# Shaping a nanobody against Replication factor A protein 3

The starting design is a nanobody set against Replication factor A protein 3 from Bdelloidea, possibly a single domain of it. All structures and binding outcomes here are computed, and none has been measured.

Target: MTHHYRINGSMIQQFSGKPVSIIGTVSKVHPSGNVLDLETSDQQHIVVRSSDHIVDVSPGNIIEVLGEVDNRNQIACDTIVTFESEQTANFDMDMYNQAVMLFQHYPQDYLVNL

Starting nanobody: QVQLQESGGGLVQAGGSLRLSCTVSGRSFLFLDMGWFRQAAGKGREFVAAMLPLFGLSYHTDSVKGRFTISKDSAKNTMYLQMNSLKPEDTAVYYCAHGNPLSTYKSEEEALNWGQGTQVTVSS

Structure prediction before any mutation:
Amino acid sequence: MTHHYRINGSMIQQFSGKPVSIIGTVSKVHPSGNVLDLETSDQQHIVVRSSDHIVDVSPGNIIEVLGEVDNRNQIACDTIVTFESEQTANFDMDMYNQAVMLFQHYPQDYLVNL
Amino acid sequence: QVQLQESGGGLVQAGGSLRLSCTVSGRSFLFLDMGWFRQAAGKGREFVAAMLPLFGLSYHTDSVKGRFTISKDSAKNTMYLQMNSLKPEDTAVYYCAHGNPLSTYKSEEEALNWGQGTQVTVSS
């Protein structure tokens, strides 16, 4: 089991080859069914590629993608987590992005011990 | 120091329900990745469900989807696991744990702190 770092679109290149978690909004599900375009928490557009057919995902959905940053700065997806619409109706993507940025600048042990 | 205390376990018949609680002391749980794990006799701990309390997001392992619901009460600094339609295979010690806010916590190796556990026994 792999511990995935929470990142936004701007951080992708520095996490090349690492397991990552990205929350974003689906902008397109490609006709092949194994690729989607995701708008990240900092409003960058990235490609997510799965070896399996992606099901139960539609444009406009907020999802979490667990995967690895590949050498083309795309996400090789292990898992897609979908959320109920009730959970996402009040989800503040801008606040989530600021939390991702804030935690990047502070040691994890320090934030946890606060 | 962060401390976690589970409660709500017990003996229940198959098809029944239980609600587990995990009360966090020492700091607000809002900035923690919070999770539930379980360990059946003779097996390793397995992931059950997790939440990001600040953002109201949660997710569950496939075997409990639709039956278990994770929730919170921020005023009580408490996370809950509502377990419905219980099956004998849900019998286990249930643990709450927390991980780092910078990472998705789904592995027992990444837990920073654990509760003592609460036994759930589902009879047929």

Numbering is sequential along each chain, not by an antibody scheme. The binder's CDR2 lays Phe55, Leu57 and Tyr59 over a hydrophobic stretch of the target running from Val81 to Ala99. CDR3 forms backbone hydrogen bonds with the target's strand at His4 and Arg6, while CDR1 reaches the target's C-terminal tail.

## 1. What does L54I/N100D do?

It makes binding less likely, by the model. Binder Leu54 only grazes target Met95, and binder Asn100 rests against target Gln108. The variant cannot be placed reliably, so contacts do not show whether the altered branching or the added charge is responsible.

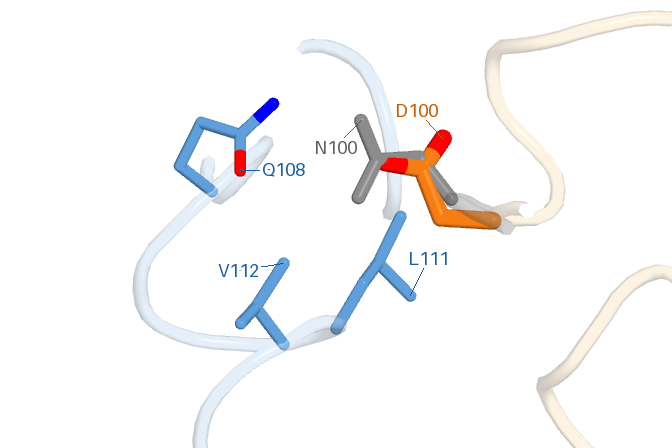
N100D near target Gln108, Leu111 and Val112, with the old side chain gray, the new one orange and target residues blue. Only one of the repeated predictions is pictured each time, with dashes for its possible hydrogen bonds; the text goes by what most predictions agree on, which may be fewer bonds.

## 2. How does F55D/P101V fare?

It comes out far behind in the prediction. Binder Phe55 lies among target Phe91, Met95, Tyr96 and Ala99, and binder Pro101 meets target Phe103. No dependable pose emerges. Burying a carboxylate in that oily patch is probably costly, and losing proline may also loosen CDR3.

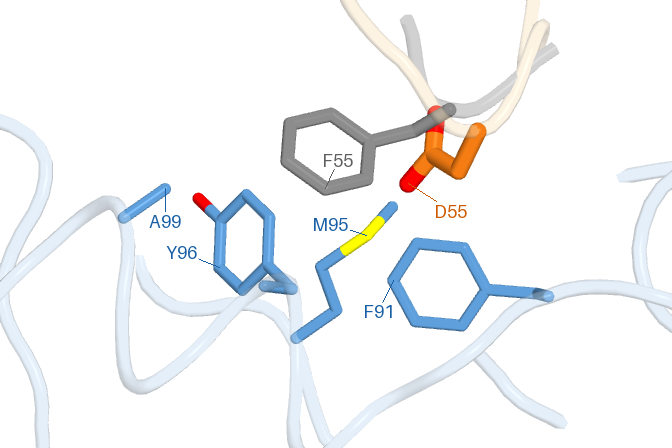
F55D, laid onto the earlier pose, beside target Phe91, Met95, Tyr96 and Ala99.

## 3. What follows from R27A/F55S/G56A?

The variant is less likely to bind, by the model, and its placement is uncertain. Alanine cannot make binder Arg27's hydrogen bonds to the backbone of target Leu111, Val112 and Leu114, and serine offers little of Phe55's hydrophobic surface. Either loss could matter, as could replacing the binder's flexible Gly56, which brushes target Gln87.

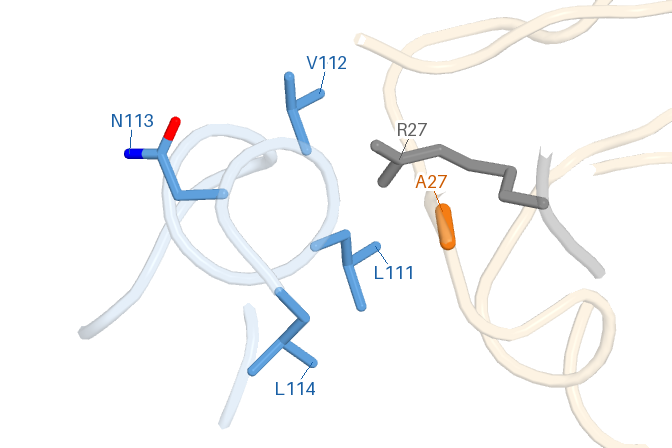
R27A beside the target's tail, Leu111 through Leu114.

## 4. Where does F55L/T104D/Y105S land?

It lands far behind in the prediction, with no trustworthy pose. Leucine keeps binder position 55 hydrophobic, and Tyr105 has no steady contact to lose. Binder Thr104, however, hydrogen-bonds to target His4 and Arg6 and touches Leu66. A charge there may be unwelcome, but the substitutions cannot be judged separately.

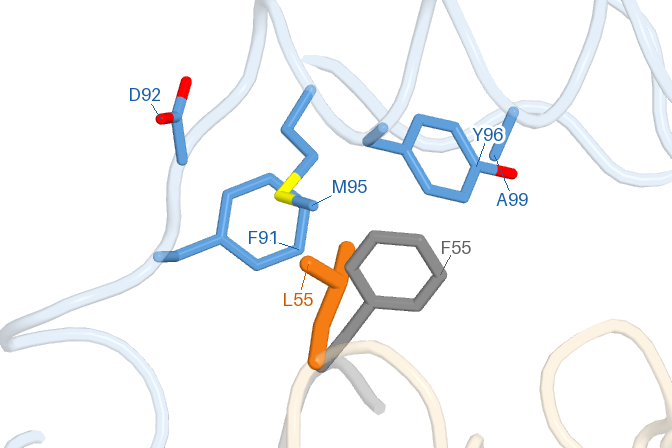
F55L beside target Phe91, Met95, Tyr96 and Ala99.

## 5. What happens with S58R/T104Q?

The design is more likely to bind, by the model, and becomes the running best. Binder Ser58 hydrogen-bonds to target Gln87; the longer, positive arginine keeps a hold on Gln87 and adds a salt bridge to Glu86. Binder Gln104 rests against target His4 and Leu66, giving up threonine's hydrogen bonds, while binder Tyr59 gains one to target Glu64. The new polar links plausibly outweigh the losses.

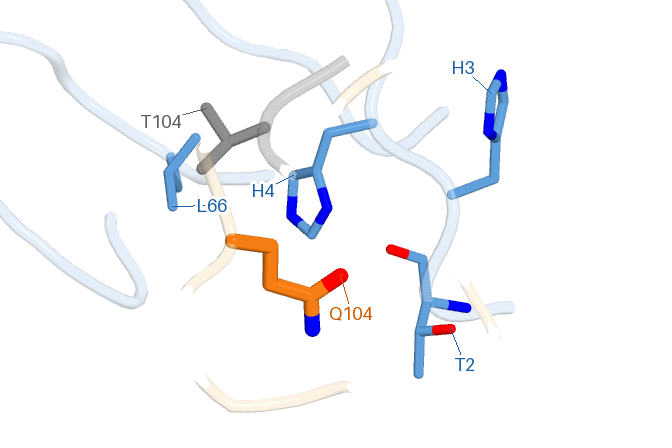
T104Q near target His3, His4 and Leu66, with the old binder laid onto the new pose.

## 6. How does F55V/Y105L compare?

It comes out ahead in the prediction and is carried forward. The smaller binder Val55 still meets target Phe91, Met95 and Tyr96, and its backbone now bonds to that of Asp92. Binder Leu105 makes no steady contact. The pose shifts: binder Asp33 loses its salt bridge to target Arg6, while binder Tyr59 gains a hydrogen bond there and Arg58 a backbone bond to target Gln87. Valine may let CDR2 settle closer.

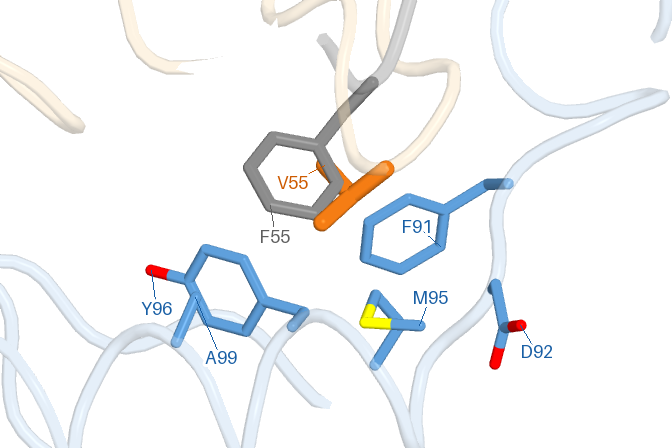
F55V beside target Phe91, Asp92, Met95 and Tyr96.

## 7. What comes of D33N/L52F?

The model makes this variant much less likely to bind. Binder Asn33 scarcely reaches target Arg6, and Phe52 gains contact with target Ala99 and Phe103. Yet binder Arg58 no longer leans on target Gln87, nor Tyr59 on Val81. The larger ring may be nudging CDR2 out of place.

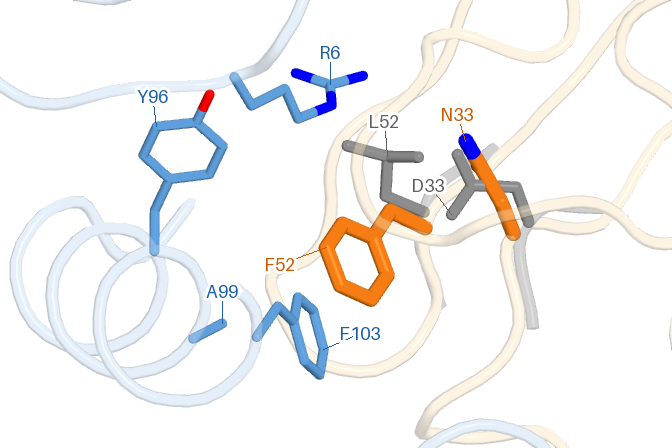
L52F and D33N near target Arg6, Ala99 and Phe103.

## 8. What is the effect of Y59R/L102I/S107F?

The design falls far behind in the prediction and has no reliable placement. Binder Tyr59 hydrogen-bonds to target Arg6 and Glu64 and covers Val81 and Phe83, while binder Leu102 nestles against target Arg6, Tyr96, Ala99, Val100 and Phe103. Disturbing both is a likelier cause than replacing binder Ser107, which touches only target Met1.

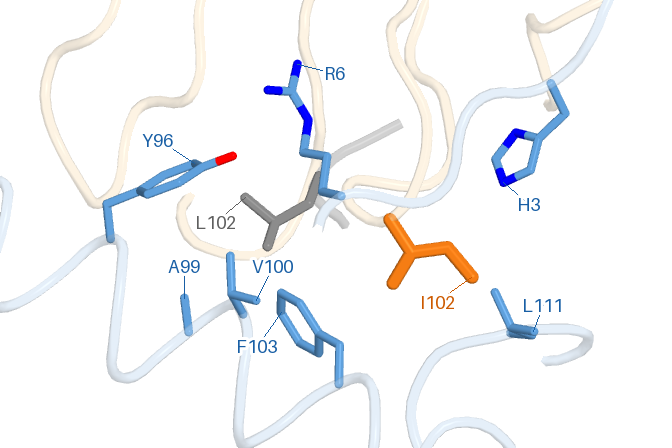
L102I, laid onto the earlier pose, among target Arg6, Tyr96, Ala99, Val100 and Phe103.

## 9. How does V55F/Q104I turn out?

Binding becomes less likely, by the model. The restored binder Phe55 meets the same hydrophobic residues as valine but lacks the backbone bond to target Asp92, and binder Arg58 loses a backbone bond to target Gln87. Binder Ile104 touches target Arg6, where glutamine has only faint contacts. This fits a preference for valine at 55, without isolating it.

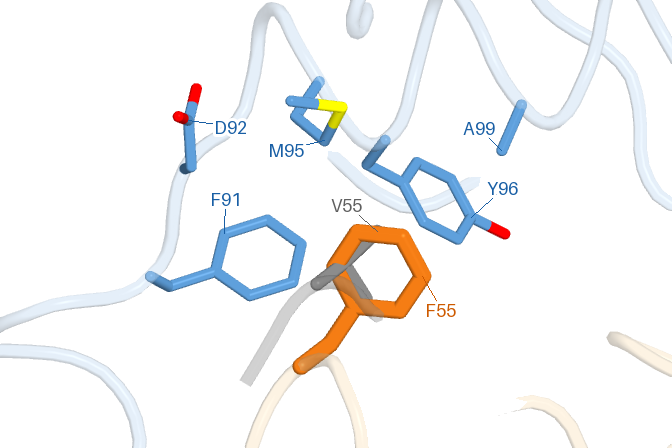
V55F beside target Phe91, Asp92, Met95 and Tyr96.

## 10. What does P101L/L102I/S107Y bring?

It brings a large step backward in the prediction, and the pose is unresolved. Binder Pro101 lies against target Phe103 and Leu114, beside the well-packed binder Leu102. Removing the rigid ring and moving its neighbor's branch point may distort this part of CDR3; the share of binder Tyr107 is unknown.

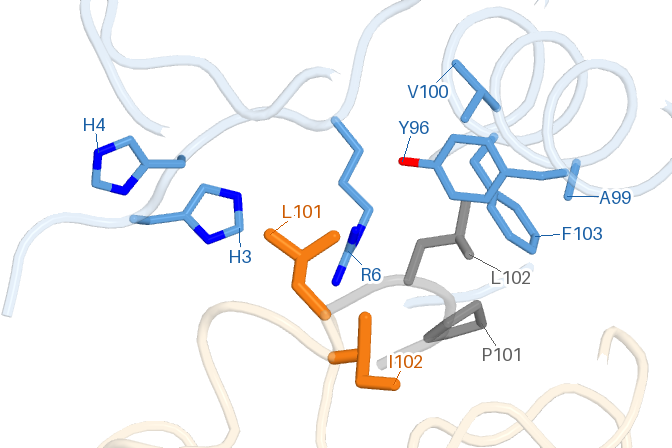
P101L and L102I, laid onto the earlier pose, near target Arg6, Tyr96 and Phe103.

## 11. What about V55I/L102F?

By the model, it is far less likely to bind. Binder Ile55 preserves valine's contacts. Binder Phe102 keeps most of leucine's neighbors but loses target Val100 and the backbone hydrogen bond to Arg6, and binder Tyr59 loses its bonds to target Arg6 and Glu64. The ring may be too bulky, despite new contacts from binder Phe31.

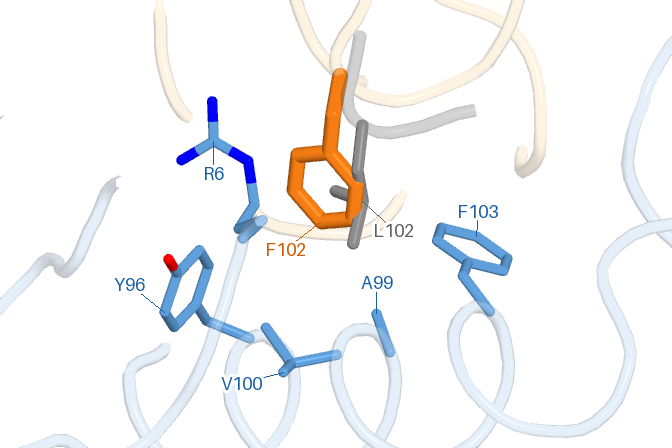
L102F among target Arg6, Tyr96, Ala99, Val100 and Phe103.

## 12. Where does R58Q/H98I leave the design?

It trails the running best by a wide margin in the prediction. Binder Gln58 retains only part of arginine's hold on target Gln87, and Ile98 just skims target Leu114. Binder Val55 also loses its bond to target Asp92. Binder Asp33 regains its salt bridge to target Arg6, which apparently cannot offset a looser CDR2.

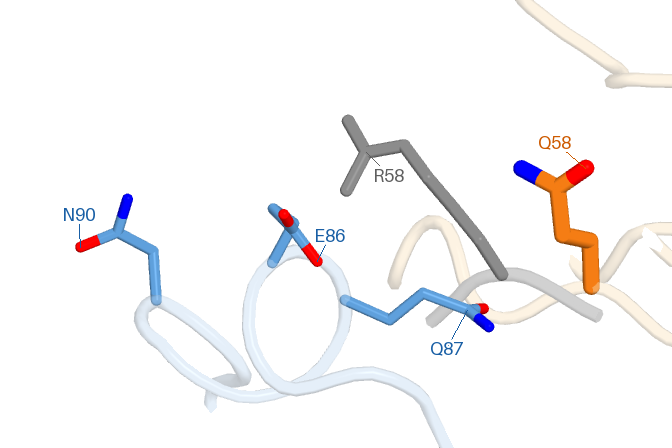
R58Q near target Glu86, Gln87 and Asn90.

## 13. How does L32I/L102Q/N113D perform?

It is much less likely to bind, by the model. Binder positions 32 and 113 have little or no contact before or after. Binder Gln102 abandons leucine's hydrophobic site for target Tyr5 and a hydrogen bond with the target's Gln104, and CDR2 loses backbone bonds to target Gln87 and Asp92. The new polar contact seems a poor exchange.

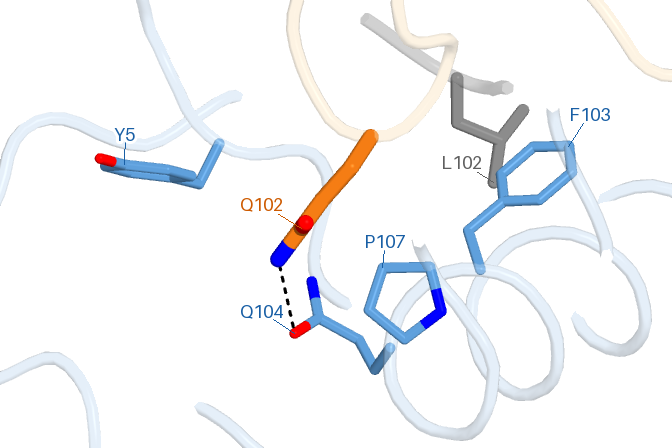
L102Q near target Tyr5, Phe103 and Gln104, with the old binder laid onto the new pose.

## 14. What results from Y59W/P101L/E109R?

The variant ends far behind in the prediction, without a credible pose. Tryptophan is bulkier than binder Tyr59 and lacks the hydroxyl suited to target Arg6 and Glu64. Binder Pro101 is also replaced, so the cause is ambiguous; binder Glu109 has no steady contact to surrender.

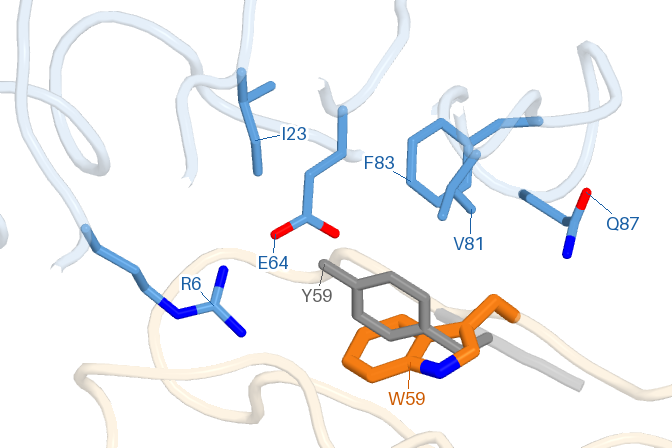
Y59W near target Arg6, Glu64, Val81 and Phe83.

## 15. What does D33N/S103Y/K106L change?

The design becomes far more likely to bind, by the model, and takes over as the running best. Binder Ser103 offers a backbone hydrogen bond to target Arg6; tyrosine instead lays its ring against target His3 and Tyr5. The pose shifts, binder Pro101 bonds to target Arg6 and Leu57 reaches target Ile23, though Val55 loses target Phe91 and Asp92. Binder Asn33 and Leu106 make no steady contact, so the ring is the likeliest contributor, though never tested alone.

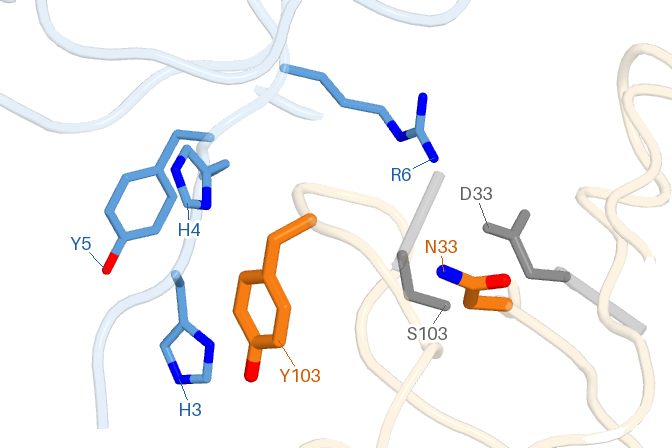
S103Y and D33N near target His3, Tyr5 and Arg6.

## 16. How does R58Y/N100Q measure up?

It comes out behind in the prediction. Binder Tyr58 still holds target Gln87 but cannot form arginine's salt bridge to Glu86. Binder Gln100 gains a hydrogen bond to the backbone of target Val112, while binder Leu57 leaves target Ile23. The missing charge may contribute to the loss.

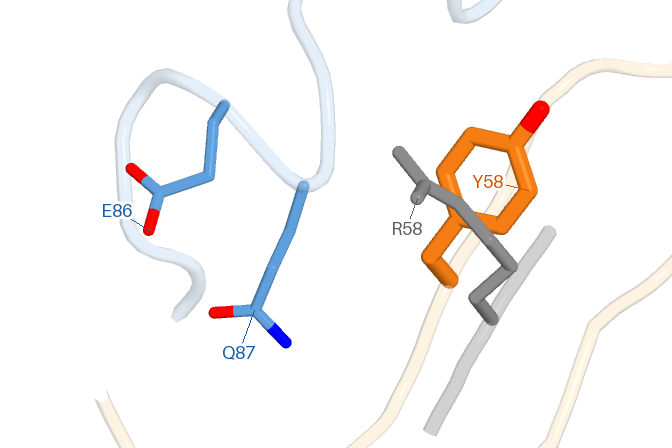
R58Y beside target Glu86 and Gln87.

## Which design is best overall?

The design from step 15 finishes far ahead of the start in the prediction, with a confidently modelled interface. It carries D33N/F55V/S58R/S103Y/T104Q/Y105L/K106L.

Final nanobody: QVQLQESGGGLVQAGGSLRLSCTVSGRSFLFLNMGWFRQAAGKGREFVAAMLPLVGLRYHTDSVKGRFTISKDSAKNTMYLQMNSLKPEDTAVYYCAHGNPLYQLLSEEEALNWGQGTQVTVSS

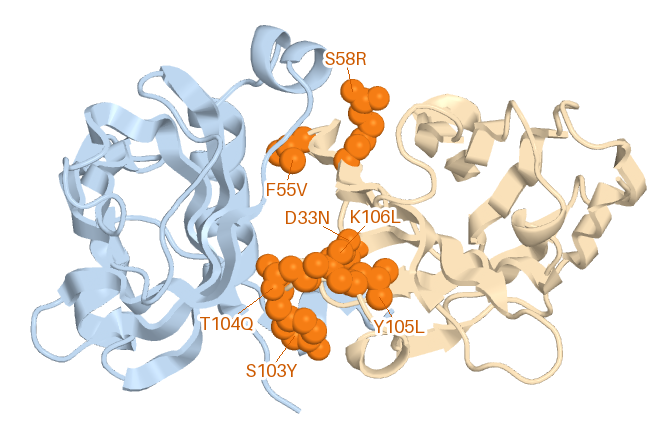
The final complex, with the target pale blue, the binder pale orange and the changed side chains as orange spheres.

## What does this target want from a binder?

In CDR2, the predictions favor compact valine at 55 against target Met95 and Tyr96, and leucine at 57 against Ile23, Phe83 and Phe91. They favor arginine at 58 for target Glu86 and Gln87, and tyrosine at 59, which both covers target Val81 and Phe83 and hydrogen-bonds to Arg6 and Glu64.

In CDR3, they favor proline at 101 and leucine at 102, both touching target Phe103 and bonding to Arg6 through their backbones. Next come an aromatic ring at 103 for target His3 and Tyr5, and glutamine at 104, which in the final pose hydrogen-bonds to target His4, Ser21 and Glu64.

They disfavor replacing binder Tyr59, Pro101 or Leu102, swapping out Arg58, enlarging Leu52, and putting polar or charged side chains at 55. Because every step combines substitutions, these preferences are inferences from the overall pattern.